Student: What is the target, and where does the binder sit on it?

Tutor: It is a helix-turn-helix domain-containing protein from Listeria, possibly just one domain of it. The binder, a nanobody, sits on a largely helical surface that mixes hydrophobic, polar and charged side chains. All structures and binding effects here are computed and would need experiments to confirm them.

Student: The target sequence is MPKGEYEENFKKSLVTLYMQGVNVRYICKKYGVLRRELDQWIKQYAGEKLESTELNYILQLRELKKQKASLEKEINLLDEAIRLLQNS

The starting nanobody is QVQLVESGGGLVQAGGSLTLSCVASGRTSIIYGMGWFRQAPGKEREFVAAINLSDGSTNYADSVKGRFTISRDDAKNTVYLQMNSLKPEETAVYYCAAQIVLTRSFSEDDFAYWGQGTQVTVSS

Predicted starting complex, target first:
Amino acid sequence: MPKGEYEENFKKSLVTLYMQGVNVRYICKKYGVLRRELDQWIKQYAGEKLESTELNYILQLRELKKQKASLEKEINLLDEAIRLLQNS
Amino acid sequence: QVQLVESGGGLVQAGGSLTLSCVASGRTSIIYGMGWFRQAPGKEREFVAAINLSDGSTNYADSVKGRFTISRDDAKNTVYLQMNSLKPEETAVYYCAAQIVLTRSFSEDDFAYWGQGTQVTVSS
């Protein structure tokens, strides 16, 4: 996927969190972004506040994808453990 | 903005009970989960309990299961933590926290808004 298009909605969502009073340090830590990047996006997307339902859709989808990736890692670990026991 | 205000902390003897309350105000429609953390002197803040505001499901730290109960009153935008059989090691500042997305884990990074905390002291 072109990173620019996909990341634009994400950038807008983080700027919207800022406008809704979420702490900048918290946003940076939670989403793994640099303070200077967030500061740049705040300037760039001022006035492009997302509605609450769209904001939740974007961020919840990102969280679900993160959860899926984590579960896939756990499944792979279980598959390996099963394989080791079956070969003993 | 969302504001979280805790109340109900205080001094209690070991084996006693307390109920903490957390009132949410402001743009509460963006809140999908609420929970409690605590921080004892010299320790890191740790998860205690959380409630999913969409379906009412709850999660607890292993150390408090069976003794603490999280509940809610949607009409008052309030979440409660009933703490029973309190132990001296549960002396801490208790913080209310709120999620704007639901997560499987309950680290500090999973909660966007935080209260100022309320002191709970359990004497032996």
């Amino acid at each position: 996927m072109p990173k620019g298009e996909y990341e634009e909605n994400f950038k807008k969502s983080l700027v919207t969190l800022y406008m809704q009073g979420v702490n900048v340090r918290y946003i940076c830590k939670k989403y793994g972004v640099l303070r200077r990047e967030l500061d740049q996006w705040i300037k760039q997307y001022a006035g492009e506040k997302l509605e609450s339902t769209e904001l939740n859709y974007i961020l919840q989808l990102r969280e679900l994808k993160k959860q899926k990736a984590s579960l896939e890692k756990e499944i792979n670990l279980l598959d390996e453990a099963i394989r080791l026991l079956q070969n003993s | 903005q969302v504001q979280l205000v805790e109340s109900g902390g205080g001094l209690v003897q070991a084996g006693g009970s307390l109920t903490l309350s957390c009132v949410a105000s402001g743009r509460t429609s963006i809140i999908y989960g609420m929970g409690w953390f605590r921080q004892a002197p010299g320790k890191e803040r740790e998860f205690v309990a959380a409630i999913n505001l969409s379906d009412g499901s709850t999660n607890y730290a292993d150390s408090v299961k069976g003794r603490f109960t999280i509940s809610r009153d949607d009409a008052k935008n309030t979440v409660y933590l009933q703490m029973n059989s309190l132990k001296p090691e549960e002396t801490a500042v208790y913080y209310c926290a709120a999620q704007i997305v639901l997560t499987r884990s309950f680290s500090e990074d999973d909660f966007a808004y935080w209260g100022q905390g309320t002191q709970v002291t359990v004497s032996s």

How do they meet?

Tutor: Numbering runs sequentially along each chain, with no antibody scheme. The nanobody's CDR3 reaches the target's Leu17, Val22, Tyr26, Lys29 and Lys30, and a helical stretch from Asn56 to Leu71. CDR1 meets the target's Ser52 and Asn56.

Student: The binder's Arg104 rests against the target's Gln67 and Leu71, while its Asp110 forms a salt bridge with Lys30 but lies near the like-charged Glu63. Does R104W/D110Y impair binding?

Tutor: Yes, predicted binding is badly impaired, and no reliable pose emerges. Trading charged residues for bulky aromatics may cost the salt bridge and crowd the interface, but neither swap can be blamed alone.

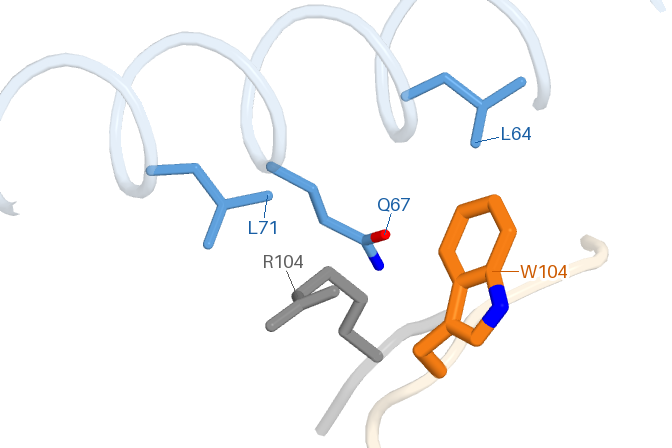
R104W near the target's Leu64, Gln67 and Leu71, with the old side chain gray, the new one orange and target residues blue. The close-ups each come from a single predicted structure, whose polar contacts are dashed; a bond that most other predictions lack is treated as absent in the text.

Student: The binder's Tyr113, in CDR3, hydrogen-bonds to the target's Gln20 backbone and touches Val22. How does Y113A compare with the incumbent, still the starting design?

Tutor: It falls short in predicted affinity, and its placement is uncertain. Alanine is probably too small to cover Val22 as the ring does.

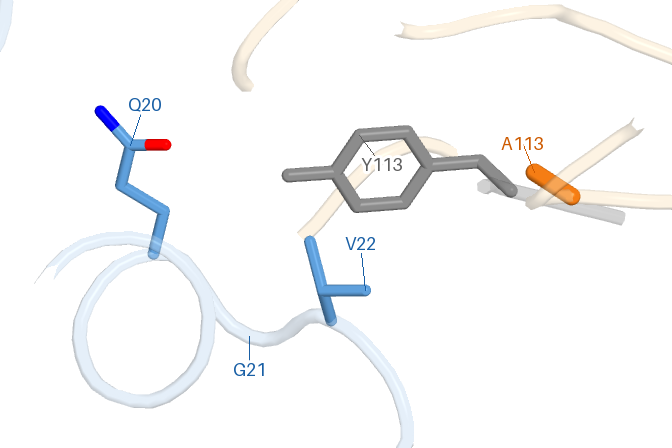
Y113A with the target's Gln20, Gly21 and Val22.

Student: Next door, the binder's Ala112 touches the target's Tyr26. Does A112M make a better or a worse binder?

Tutor: A much worse one, by prediction, with no convincing docked arrangement. A flexible methionine may fit poorly in these surroundings, though there are no dependable contacts to show why.

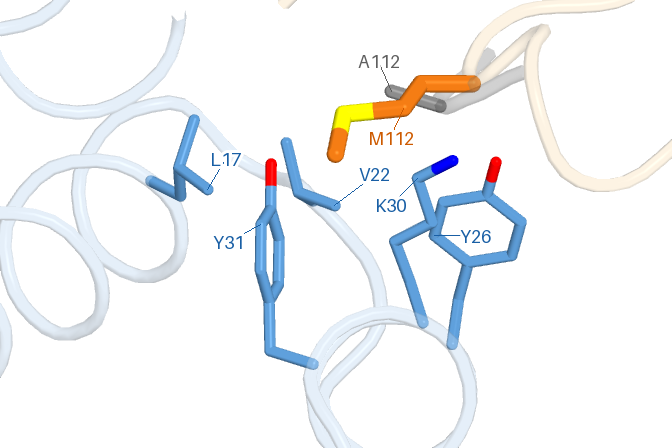
A112M with the target's Leu17, Val22, Tyr26, Lys30 and Tyr31.

Student: Does A112I, at that same contact with Tyr26, impair binding?

Tutor: Yes, severely in the prediction, again without a settled pose. Isoleucine branches close to the backbone, which might strain the loop. Simply adding hydrophobic bulk is evidently not enough.

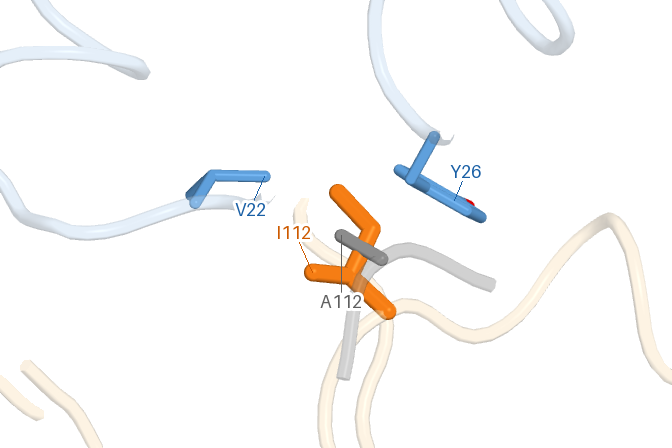
A112I beside the target's Val22 and Tyr26.

Student: Back to Tyr113, with its hydrogen bond to Gln20 and its contact with Val22. How does Y113F compare?

Tutor: It outperforms the incumbent in predicted affinity and replaces it. Phe113 gives up the hydrogen bond but still lies against Val22. Taken with the alanine result, this suggests that the ring does the useful work, and that the hydroxyl may not repay the cost of leaving water.

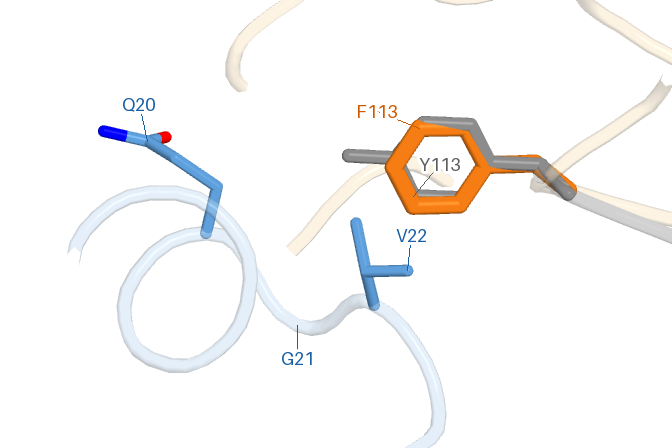
Y113F with the target's Gln20, Gly21 and Val22.

Student: The binder's Phe111 only grazes the target's Tyr26. Is F111N better or worse?

Tutor: Far worse, as modelled, and the nanobody finds no clear position. So faint a contact doesn't explain that. The ring may instead support the shape of CDR3.

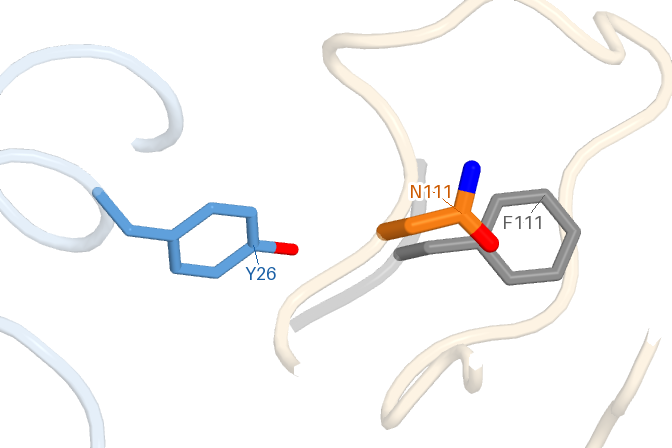
F111N near the target's Tyr26.

Student: The binder's Leu102, also in CDR3, makes a backbone hydrogen bond with the target's Gln60. Does L102F impair binding?

Tutor: Yes, computed binding drops sharply, with no trustworthy pose. Phenylalanine could in principle make the same backbone bond, so perhaps its wide ring keeps the loop from settling there.

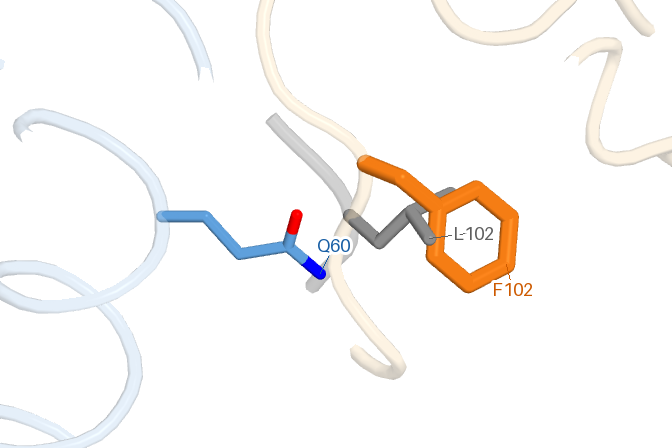
L102F beside the target's Gln60.

Student: In the incumbent, CDR1's Arg27 touches the target's Gln20 and sits near the like-charged Lys49, while Leu102 has its backbone bond with Gln60. How does R27T/L102T compare?

Tutor: It comes out ahead in the prediction, and both swaps carry forward. Thr27 keeps touching Gln20 and now hydrogen-bonds to it, with no positive charge to repel Lys49. Thr102 keeps the backbone bond and adds another hydrogen bond to Gln60. Small hydroxyl side chains plausibly suit these glutamines, but the credit can't be divided.

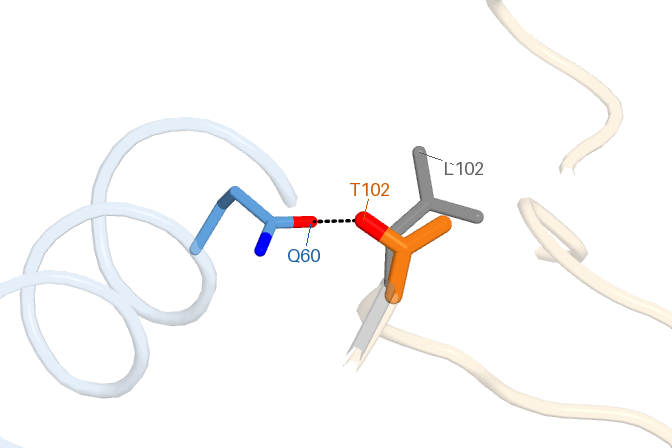
L102T beside the target's Gln60.

Student: The binder's Val101 nestles against the target's Leu59, Gln60 and Glu63. Does V101Y make a better or a worse binder?

Tutor: A far worse one is predicted, with no credible placement. Valine seems to fit snugly against this helix, where a tyrosine could push the loop away.

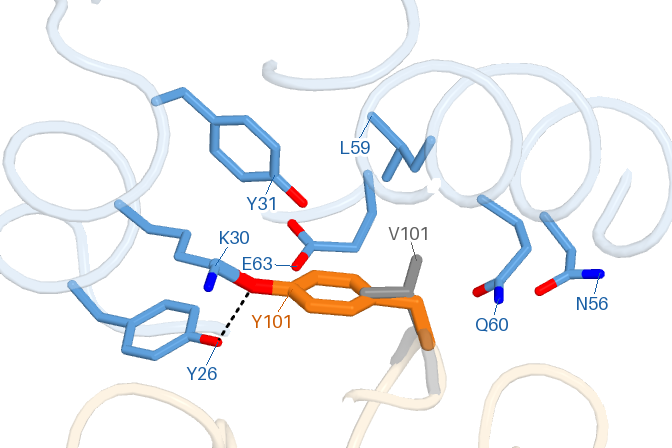
V101Y among the target's Tyr26, Lys30, Tyr31, Asn56, Leu59, Gln60 and Glu63.

Student: In CDR1, Ile30 contacts the target's Gln20, and Tyr32 lies against Asn56. Does I30E/Y32V impair binding?

Tutor: Yes, heavily, according to the prediction. Glu30 hydrogen-bonds to Gln20, and the binder's Ala112 picks up Val22. However, Val32 hardly reaches Asn56, and Thr27 no longer fits closely against Gln20. The lost packing probably outweighs the gains, though either swap could be responsible.

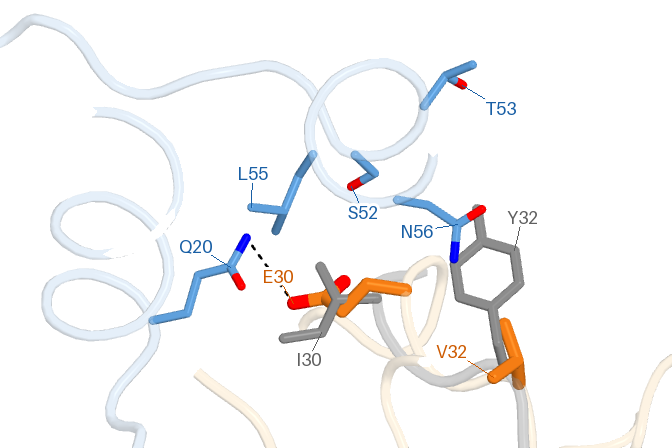
I30E/Y32V with the target's Gln20, Ser52, Thr53, Leu55 and Asn56.

Student: The binder's Asp110 still has its salt bridge with the target's Lys30. How does D110E compare?

Tutor: Its predicted affinity closely matches the incumbent's, so aspartate stays. Glu110 retains the bridge but comes near the target's negative Glu63, so the extra reach appears to buy nothing.

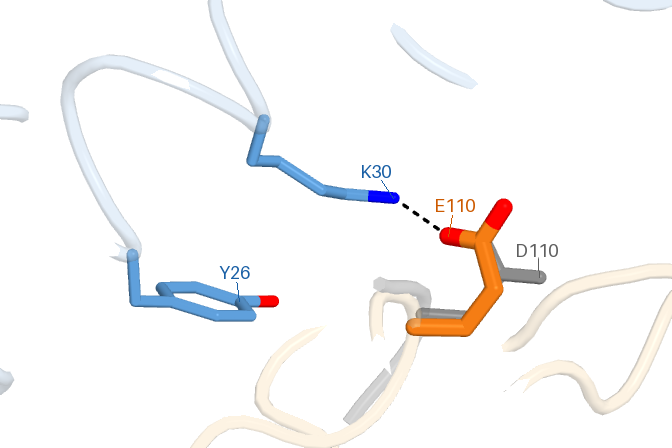
D110E with the target's Tyr26 and Lys30.

Student: The binder's Tyr32 contacts Asn56, Thr102 hydrogen-bonds with Gln60, and Arg104 lies along Gln67 and Leu71. Is Y32N/T102Y/R104F better or worse?

Tutor: Much worse in the modelling, which yields no dependable complex. A ring at 102 echoes L102F, so crowding there is plausible. Shrinking Tyr32 or replacing Arg104 could matter just as much.

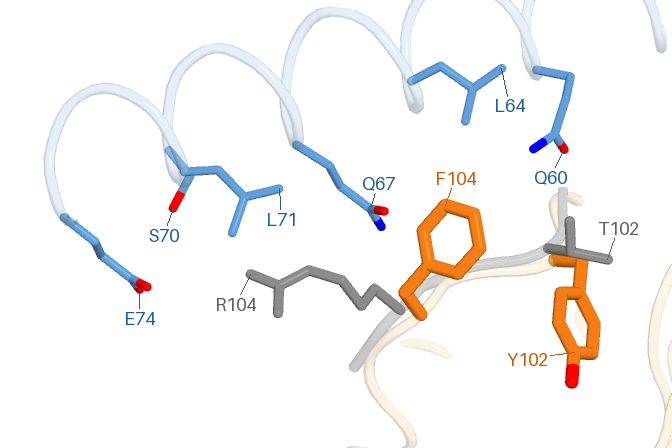
R104F and T102Y with the target's Gln60, Leu64, Gln67, Ser70, Leu71 and Glu74.

Student: The binder's Thr102 bonds with Gln60, and Ala112 touches Tyr26. Its Asp109 has a backbone hydrogen bond with Tyr26, and both touches Lys29 and forms a salt bridge with it. Does T102L/D109M/A112F impair binding?

Tutor: No, predicted binding improves, making this the incumbent. Leu102 keeps only the backbone bond to Gln60. Met109 lies against Tyr26, Lys29 and Lys30, with backbone hydrogen bonds to Tyr26 and Lys30. Phe112 spans Leu17, Val22, Tyr26 and Lys30.

Elsewhere, the binder's Ile100 reaches Leu55, and its Gln1 and Phe111 gain backbone hydrogen bonds with Gln20 and Tyr26, respectively. The salt bridges from 109 and 110 are both gone, as is Val101's contact with Glu63.

Broader nonpolar contact, including the lysines' hydrocarbon stems, probably outweighs those losses. A flat ring may fit at 112 where methionine and isoleucine did not, or it may depend on the accompanying swaps.

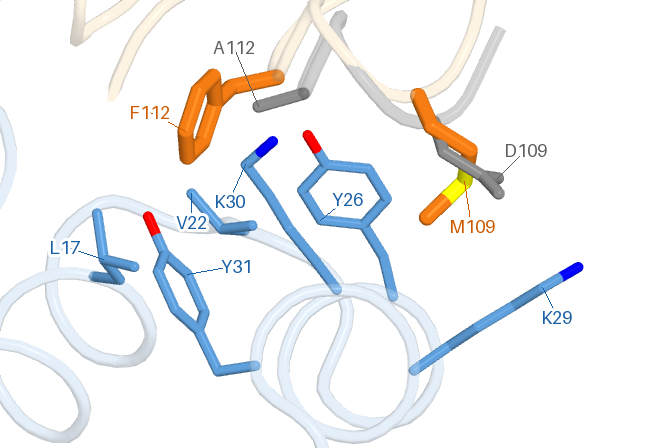
D109M and A112F with the target's Leu17, Val22, Tyr26, Lys29, Lys30 and Tyr31.

Student: The binder's Thr27 touches and hydrogen-bonds to Gln20. Ile100 contacts Leu17 and Leu55 and has a backbone bond with Asn56, while Phe111 has one with Tyr26. How does T27I/I100L/F111S compare?

Tutor: It falls far short in predicted affinity, and no pose is secure. The variant removes the hydroxyl at 27, reshapes a hydrophobic contact and, like F111N, deletes a ring that may brace CDR3. Any of these could contribute.

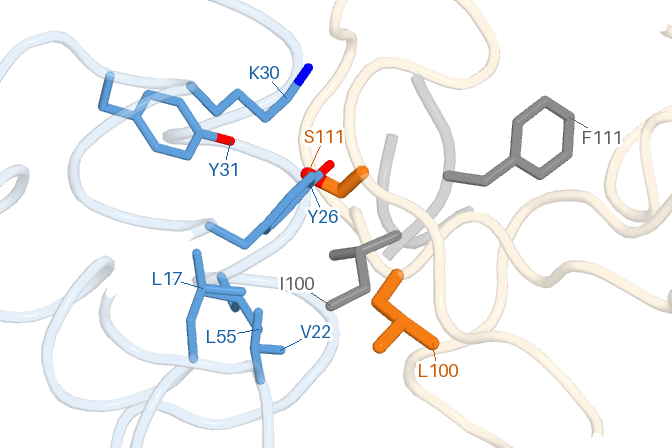
I100L and F111S, with the variant laid onto the earlier design's pose, near the target's Leu17, Val22, Tyr26, Lys30, Tyr31 and Leu55.

Student: The binder's Tyr32 meets Asn56, Val101 meets Leu59 and Gln60, and Phe113 meets Val22. Does Y32Q/V101F/F113Y make a better or a worse binder?

Tutor: The prediction is for a much worse one, without a well-defined binding position. A ring at 101 and tyrosine at 113 were each less favorable before, so both are suspects. The effect of Gln32 can't be separated from theirs.

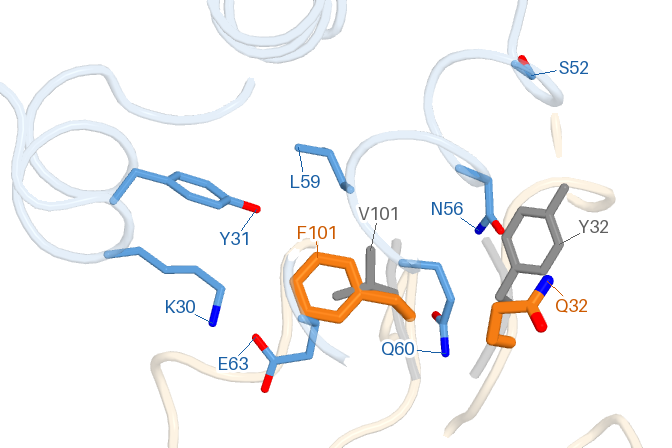
V101F and Y32Q with the target's Lys30, Tyr31, Ser52, Asn56, Leu59, Gln60 and Glu63.

Student: The binder's Phe112 covers the target's Leu17, Val22, Tyr26 and Lys30. Does F112P impair binding?

Tutor: Yes, modelled binding suffers greatly. Pro112 reaches only Val22 and Tyr26. The binder also loses Ser29's hydrogen bond to Ser52, Tyr32's contact with Asn56 and Ile100's with Leu55. Asp110 regains its salt bridge, Val101 touches Glu63 again and Leu102 gains a backbone bond with Gln67, but these do not compensate. The ring likely anchors this arrangement, although proline's rigid backbone could also do harm.

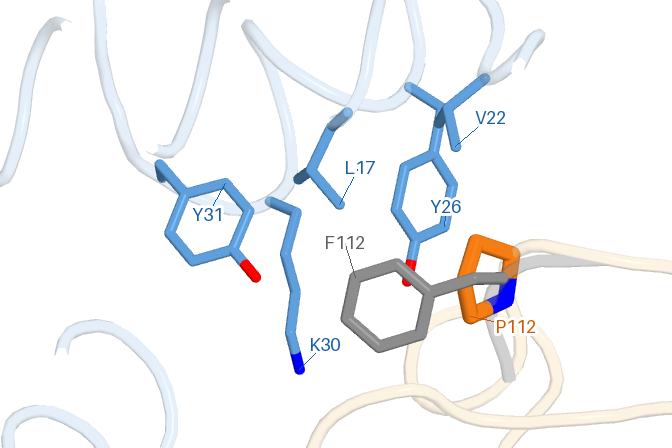
F112P with the target's Leu17, Val22, Tyr26, Lys30 and Tyr31.

Student: Which design is best overall?

Tutor: The one carrying R27T/D109M/A112F/Y113F, with position 102 back at leucine. It is predicted to bind far better than the start, though confidence in its interface is only moderate.

Its sequence is QVQLVESGGGLVQAGGSLTLSCVASGTTSIIYGMGWFRQAPGKEREFVAAINLSDGSTNYADSVKGRFTISRDDAKNTVYLQMNSLKPEETAVYYCAAQIVLTRSFSEMDFFFWGQGTQVTVSS

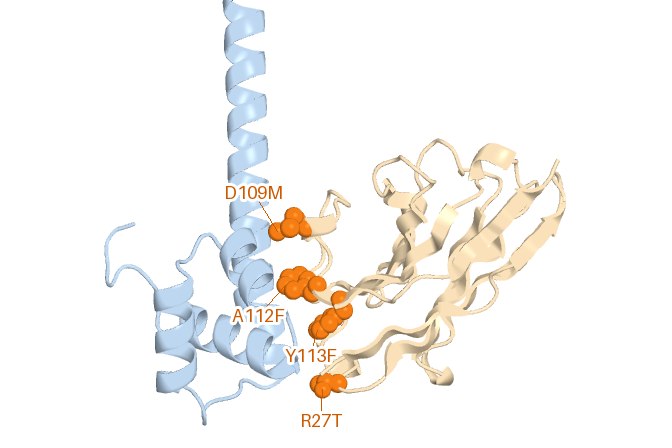
The whole final complex, with the target pale blue, the binder pale orange and side chains that differ from the start as orange spheres.

Student: So what does this target want from a binder?

Tutor: The predictions favor nonpolar cover from CDR3 over the target's Leu17, Val22, Tyr26 and neighboring lysines. That means phenylalanine at binder positions 112 and 113, methionine at 109 in combination with Phe112, and Ile100 against Leu17 and Leu55. Phe111 is worth keeping, perhaps for loop shape.

Along the target's longer helical stretch, they favor compact Val101, leucine or threonine at 102 with its backbone bond to Gln60, and keeping Arg104. In CDR1, they favor a small polar Thr27 at Gln20, with Ile30 and Tyr32 retained, although those positions changed only in combinations.

They weigh against rings at 101 and 102, small polar residues at 111, alanine at 113, and methionine, isoleucine or proline at 112. Well-fitted packing appears to count for more here than preserving every salt bridge or hydrogen bond.